Engineer: The target is the IST1-like protein from Linum: MMLTSVAKVPARSSSSSRGKFEAMIGFFRGGGGWRNGSTCERAVTELQNRLRNLKKEREKRVQDRTGRIARFVDAGDVGAAFVAAEQIVREENAIRILELLYHSCEIVVANLTYIRGHSDCPREINKAVSTLAFAAPRCPDLLELWILRQLFFERYGEFYDVAAADAELEGFRGSCVDSEVARRLESRHARVPYPTTLAKVCAILHKDVGARDEELVPLDPEDLQQ

The starting minibinder is: MKTVEEIVEEAEEKVKEYGKEAEELGISKKEAAEKYFEAIADAKNMVVDAVEASNKGKDEKDDEIYKALLKLAAIMYEGVMQ

Backbone model:
């Protein structure tokens, strides 16, 4: 997560002396026109900590299940191997969601001074806040998302809330929500396609032993329904 | 002036009442969620006002506000997802 570059919205007129003057005055006054600025900063920071910890927990589960797949295949239990692989695919999707939400948090943190001092919501900030708001009802164990959704609604009003609601109707109003986050969240409960699960098993066994066992995985999906 | 605890309890009662009304009237959960969202936003502002009026230090105020907002978030989640 920390390796992803973070977009920072430049000052409104970054090459103009007026823009630099306005940013300096905001700094001098402690950077705050928005009463909820410190609460927002805390909520984003707590969310980042939660996302980091959840990612570590899920990565550990992936590692544990990866170790089991080779043993299931060696025991001839192809069904158990594919169940474990399907679980890994779901965990990796969840990990990617956590990474994308962390990136949105990084954008918010990088732009807190702007968010506190300006009532407008530039595109990069809007994408980040709309993505976090979209995730709130879809990630029940991340209550920090609901806090942020409330704070950003207060900061940006109906424009923000309409953008989050319109994520499901992208073709009608355009969407500010990160499309990869939306896709991964909306599909997280869908059945994992057999080719995806098969590719996961094959990749794990190739990596684990260095050379692939030619009898690694039957290609007939009916063998997996045991 | 209401305490933080009273504000949170009243918000929970409002969300429960809106949920019952929505169910009885056949209103969609999405439409009902807007009323929950407003009630929770109002409660949040009341919490901030109440804590800011106290004589507590900044760190204690920030902590009290944040903990209350977590409770309000849980109430909001339960109202939307029911």
């Amino acid at each position: 997560m920390m390796l992803t570059s973070v977009a920072k919205v430049p000052a409104r007129s970054s090459s103009s002396s007026r823009g630099k003057f306005e940013a300096m005055i905001g700094f001098f006054r402690g950077g705050g026109g928005w009463r909820n600025g410190s609460t927002c900063e805390r909520a984003v920071t707590e969310l980042q900590n939660r996302l980091r910890n959840l990612k570590k927990e899920r990565e550990k589960r992936v590692q544990d299940r990866t170790g089991r797949i080779a043993r299931f295949v060696d025991a001839g239990d192809v069904g158990a191997a594919f169940v474990a692989a399907e679980q890994i695919v779901r965990e990796e999707n969840a990990i990617r969601i956590l990474e994308l939400l962390y990136h949105s948090c990084e954008i918010v943190v990088a732009n807190l001074t702007y968010i506190r001092g300006h009532s407008d919501c530039p595109r990069e900030i809007n994408k980040a806040v709309s993505t976090l708001a979209f995730a709130a009802p879809r990630c029940p164990d991340l209550l920090e998302l609901w806090i942020l959704r409330q704070l950003f609604f207060e900061r940006y009003g109906e424009f923000y809330d309409v953008a989050a609601a319109d994520a499901e109707l992208e073709g009608f109003r355009g969407s500010c929500v990160d499309s990869e986050v939306a896709r991964r969240l909306e599909s997280r409960h869908a059945r994992v396609p057999y080719p995806t699960t098969l590719a996961k098993v094959c990749a794990i066994l190739h990596k684990d032993v260095g050379a692939r066992d030619e009898e690694l995985v039957p290609l007939d999906p009916e063998d997996l329904q045991q | 002036m209401k305490t933080v605890e009273e504000i949170v309890e009243e918000a929970e009662e409002k969300v429960k009442e809106y949920g019952k009304e929505a169910e009885e009237l056949g209103i969609s959960k999405k439409e009902a969620a807007e009323k929950y969202f407003e009630a929770i936003a109002d409660a949040k502002n009341m919490v901030v006002d109440a804590v800011e009026a106290s004589n507590k230090g900044k760190d204690e105020k920030d902590d009290e506000i944040y903990k209350a907002l977590l409770k309000l978030a849980a109430i909001m989640y339960e109202g939307v997802m029911q």

Analyst: All structures and binding outcomes here are computed, and none has been checked by experiment.

Engineer: What does Y77W do in the binder's third helix?

Analyst: Computed binding stays about level, so the starting design stands. Tyrosine rests against the target's P140 and W146. Tryptophan keeps only P140, and the binder's V80 also loses W146, so the larger ring brings no evident advantage.

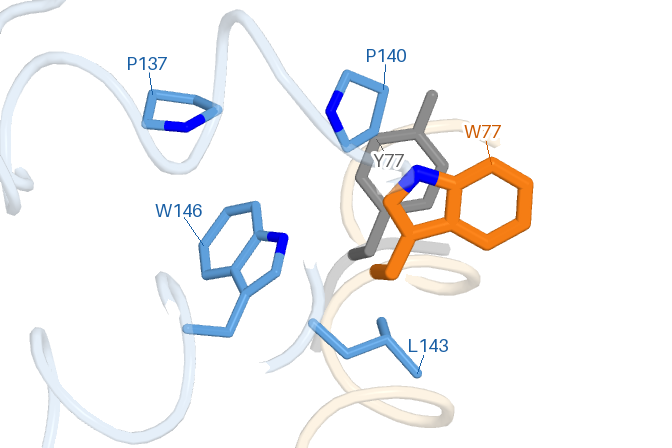
Binder mutation Y77W, with the old side chain in gray, the new one in orange, and target P137, P140, L143 and W146 in blue. The close-ups each come from a single predicted structure, whose polar contacts are dashed; the text counts only contacts that most of the models share.

Engineer: And L69P, in the same helix?

Analyst: It brings a large predicted loss. Leucine lies against the target's I147, while the proline variant cannot be placed reliably. Proline lacks the backbone NH needed for helical hydrogen bonding, so it probably distorts the helix as well as removing a hydrophobic contact.

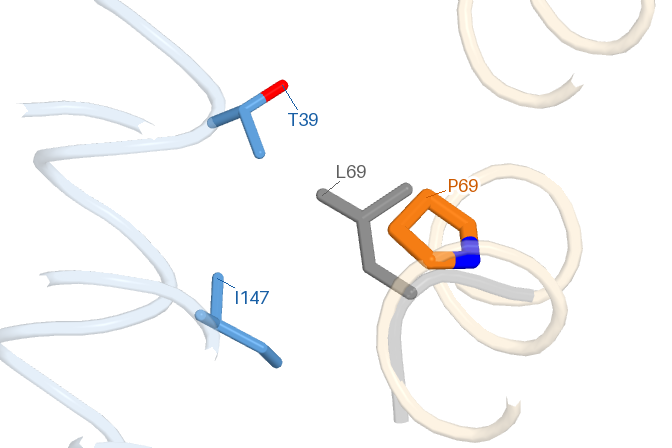
L69P overlaid on the earlier design's pose, with target T39 and I147.

Engineer: How does Y66I fare, one turn earlier?

Analyst: Computed binding goes down sharply. Tyrosine spans the target's R42, A43, E46 and I147. The variant has no dependable pose, but the shorter, branched isoleucine presumably cannot cover that much surface.

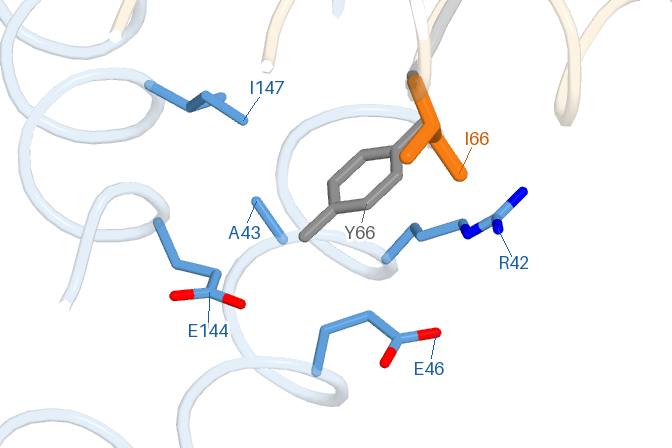
Y66I overlaid on the earlier design's pose, with target R42, A43, E46 and I147.

Engineer: What about Y77M?

Analyst: This mutation is predicted to improve binding, making it the best design so far. Methionine keeps the contact with target P140 and, in this model, trades W146 for L143. A flexible nonpolar chain may fit this hydrophobic patch better than either aromatic residue.

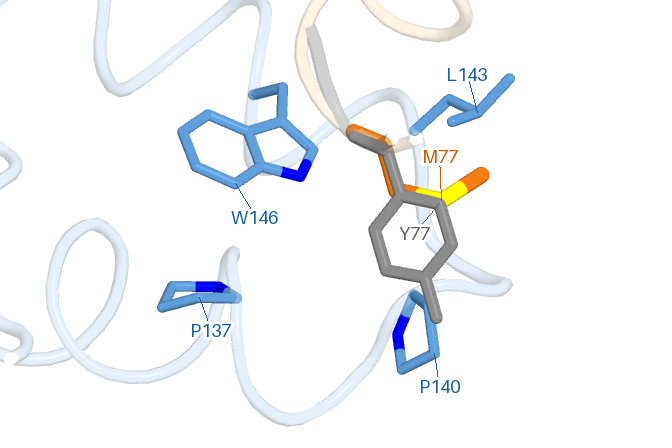
Y77M beside target P137, P140, L143 and W146.

Engineer: With M77 carried forward, what does D49Q do in the second helix?

Analyst: It is predicted to impair binding. Aspartate forms a salt bridge with target R35, whereas neutral glutamine finds no lasting partner. The binder shifts, its V48 and E52 lose R35, and its I40 loses target Q150. The charge seems to help hold this helix in position.

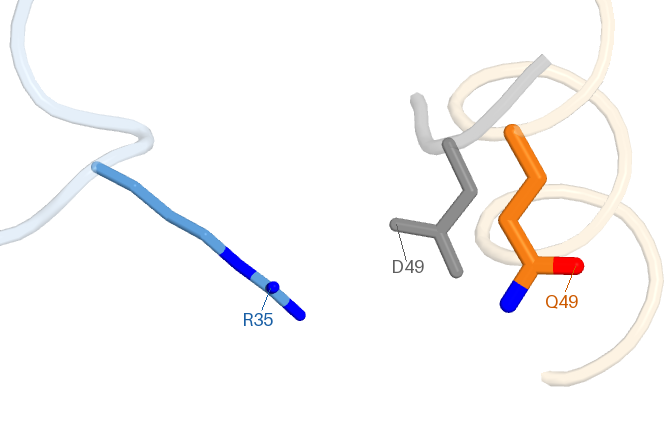
D49Q beside target R35.

Engineer: And D63N, in the third helix?

Analyst: Predicted binding is essentially unchanged, and D63 stays. The salt bridge to target R42 becomes a hydrogen bond, the pose moves, and binder M77 loses target L143. A neutral polar partner for R42 appears sufficient.

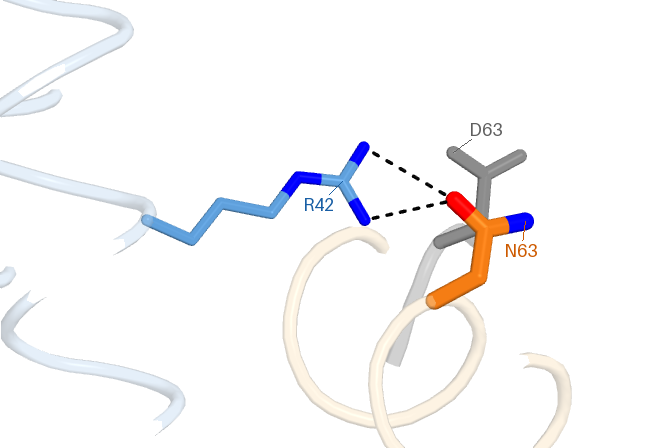
D63N beside target R42.

Engineer: What happens with E38F, in the second helix?

Analyst: Computed binding goes up, and this variant becomes the best design so far. Glutamate has no stable contact, but phenylalanine settles against target F153, while binder M81 gains target P140. Burying two aromatic surfaces together is a plausible source of the gain.

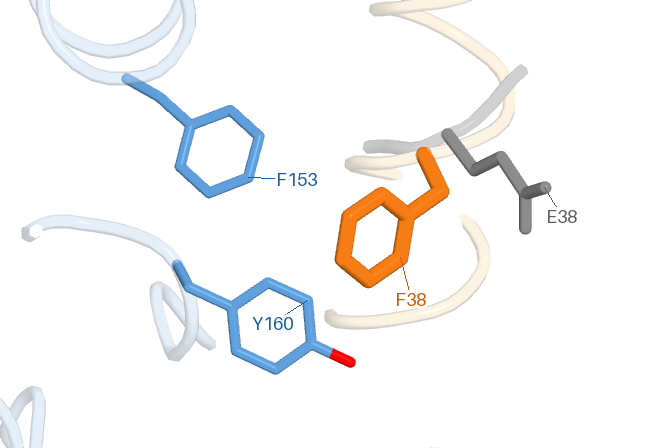
E38F with target F153 and Y160.

Engineer: Keeping F38 and M77, how about E52L in that helix?

Analyst: There is no clear predicted change, so it is not kept. Glutamate's salt bridge with target R35 disappears, leucine makes no steady replacement, and binder M81 loses target P140. This bridge seems more dispensable than the one from binder D49.

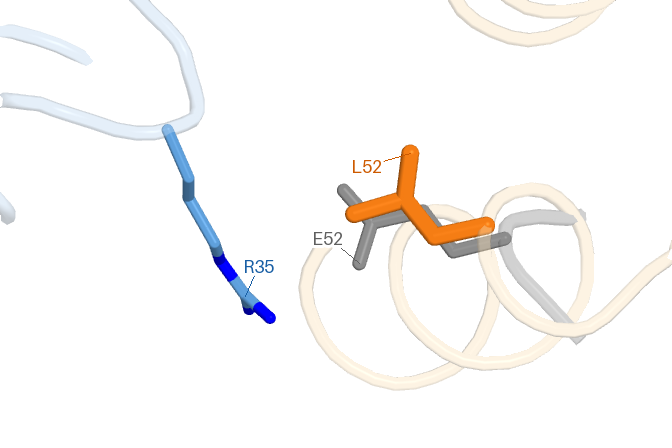
E52L beside target R35.

Engineer: What does M76E do in the third helix?

Analyst: It gives a predicted gain and joins the best design so far. Like methionine, glutamate lies against target W146, but it also hydrogen-bonds to target Q150. Binder A74 gains target L143, and binder M81 gains target P137 and W146. The position may suit a slim carbon stem with a polar tip.

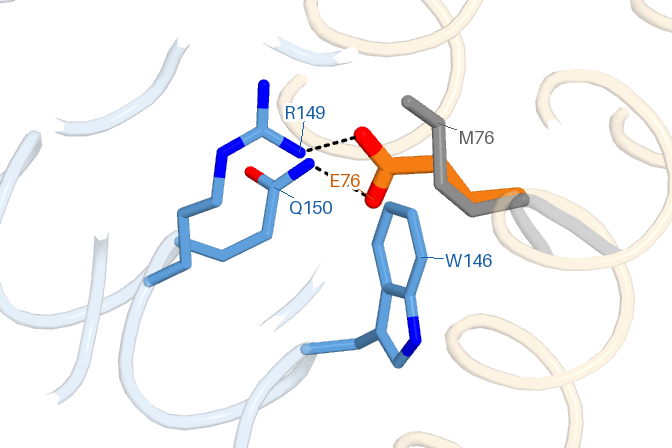
M76E with target W146, R149 and Q150.

Engineer: On the design carrying F38, E76 and M77, what about D62S in the third helix?

Analyst: Computed binding goes down steeply. Aspartate only grazes the target's S38 and R42, yet the serine variant has no trustworthy placement. Those faint contacts do not explain so large a loss.

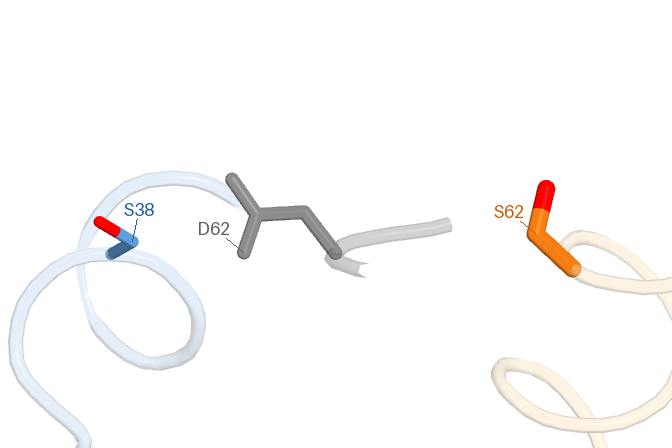
D62S overlaid on the earlier design's pose, with target S38.

Engineer: And K30E, in the second helix?

Analyst: Modelled binding holds steady, so K30 remains. Lysine has no persistent target contact, and glutamate merely brushes target M2. The position is probably too peripheral for a charge reversal to matter.

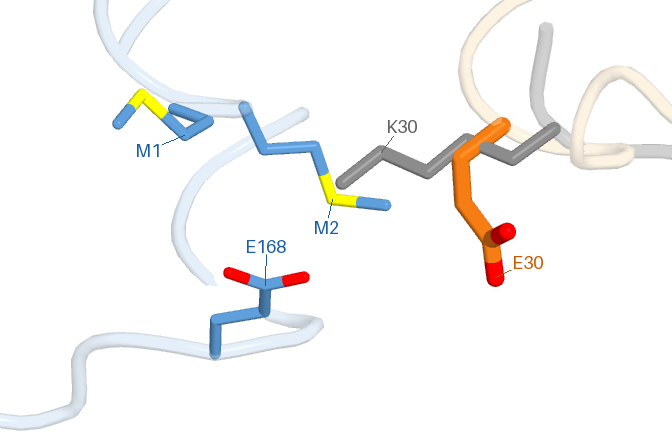
K30E with target M1, M2 and E168.

Engineer: How does F37Y compare, further along that helix?

Analyst: It is predicted to bind about equally well and is not carried forward. Phenylalanine contacts the target's R149, Q150 and F153, with a backbone hydrogen bond to Q150. Tyrosine retains all but R149, while binder F38 loses F153. The added hydroxyl has no apparent benefit.

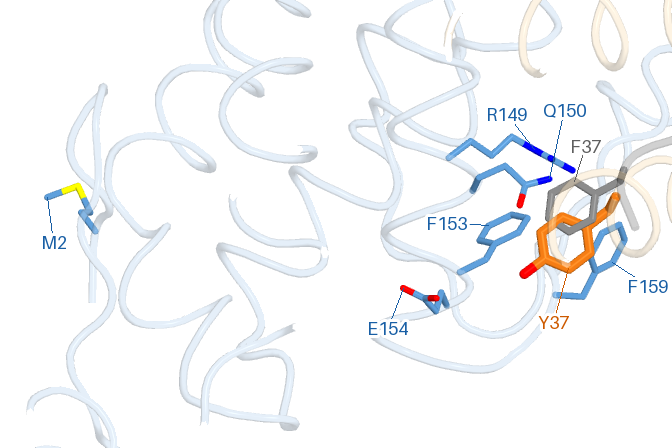
F37Y with target residues including R149, Q150, F153 and E154.

Engineer: What about K44N, also in the second helix?

Analyst: Computed binding hardly moves, and K44 stays. Lysine lies along target L151 and forms a salt bridge with target E154, whereas asparagine just skims target Q150. Binder E52, L69 and A73 lose contacts too. New ones may compensate: binder N45 hydrogen-bonds to target R35, and binder L70 meets target L143.

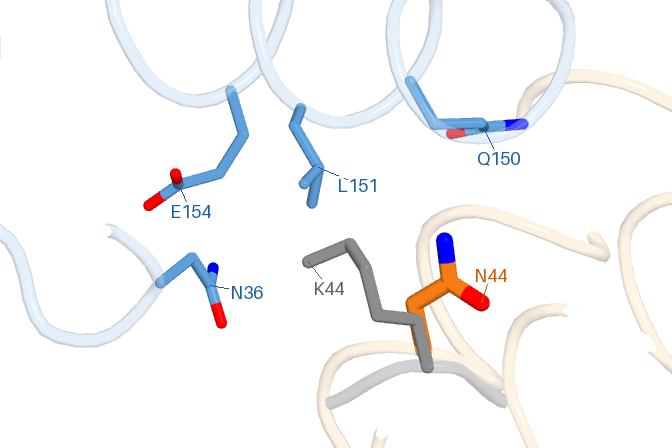
K44N with target N36, Q150, L151 and E154.

Engineer: And V80I, near the end of the third helix?

Analyst: Neither a gain nor a loss is predicted, so valine is retained. Both side chains sit against target W146, and the extra carbon seems to add little.

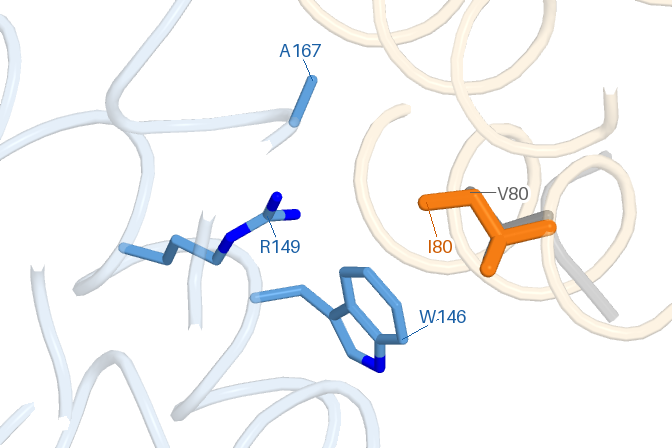
V80I with target W146, R149 and A167.

Engineer: What does L69K do?

Analyst: It is predicted to diminish binding greatly. Lysine gives up leucine's contact with target I147 and hydrogen-bonds to target N36 and T39, also resting against T39. The binder shifts and gains some contacts, but its F37 loses the backbone bond to target Q150, its I40 leaves Q150, and its F38 leaves target F153. Together with the proline result, this suggests that position 69 needs a nonpolar residue suited to a helix. New hydrogen bonds need not make up for displaced packing.

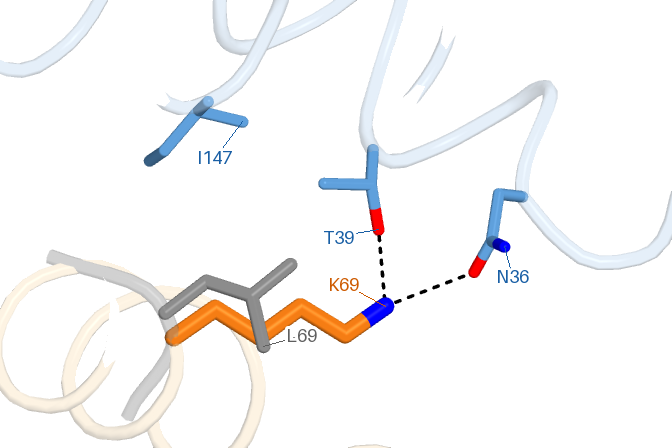
L69K with target N36, T39 and I147.

Engineer: And E76Y?

Analyst: The predicted loss is large. Tyrosine still touches target W146, but it contacts and hydrogen-bonds to target D166 in place of Q150, and binder M81 loses W146. Since the slimmer methionine and glutamate are both accommodated, the ring's bulk may contribute alongside the lost Q150 bond.

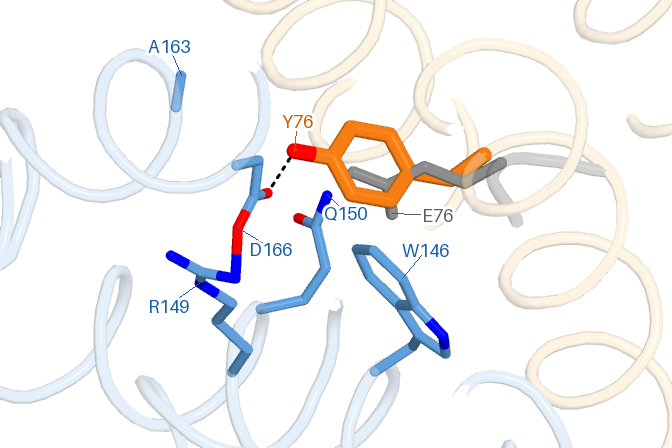
E76Y with target W146, R149, Q150, A163 and D166.

Engineer: Which design is best overall?

Analyst: The one combining E38F, M76E and Y77M, with a large predicted gain over the start. Its sequence is: MKTVEEIVEEAEEKVKEYGKEAEELGISKKEAAEKYFFAIADAKNMVVDAVEASNKGKDEKDDEIYKALLKLAAIEMEGVMQ

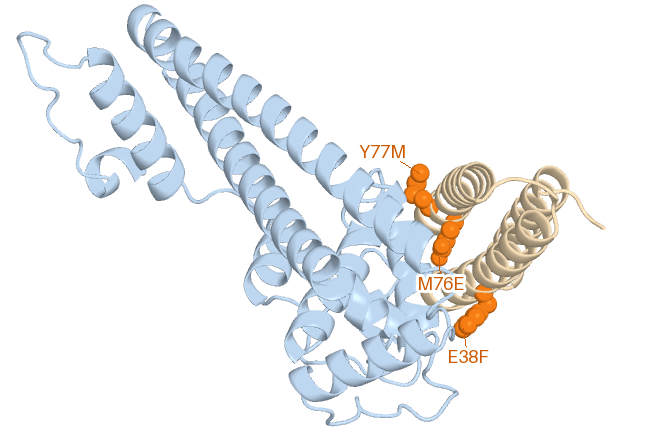
The whole final complex, with the target in pale blue, the binder in pale orange, and side chains that differ from the start as orange spheres.

Engineer: So what does this target want from a binder?

Analyst: The predictions favor two helices that combine hydrophobic packing with a few well-placed polar groups. On the binder's third helix, that means a broad aromatic at 66 and leucine at 69 against target I147. It also means flexible methionine at 77 against target P140, L143 and W146, and glutamate at 76 reaching from W146 to target Q150. On the second helix, they favor aromatics at 37 and 38 by target F153, and an acid at 49 for target R35. Binder D62 is worth keeping, though its role is unclear.

The predictions argue against proline or lysine at binder position 69, isoleucine at 66, tyrosine at 76, serine at 62 and glutamine at 49. Positions 30, 44, 52, 63 and 80 each tolerate the one substitution tried, even where it removes a salt bridge, so a modelled contact is not necessarily an essential one.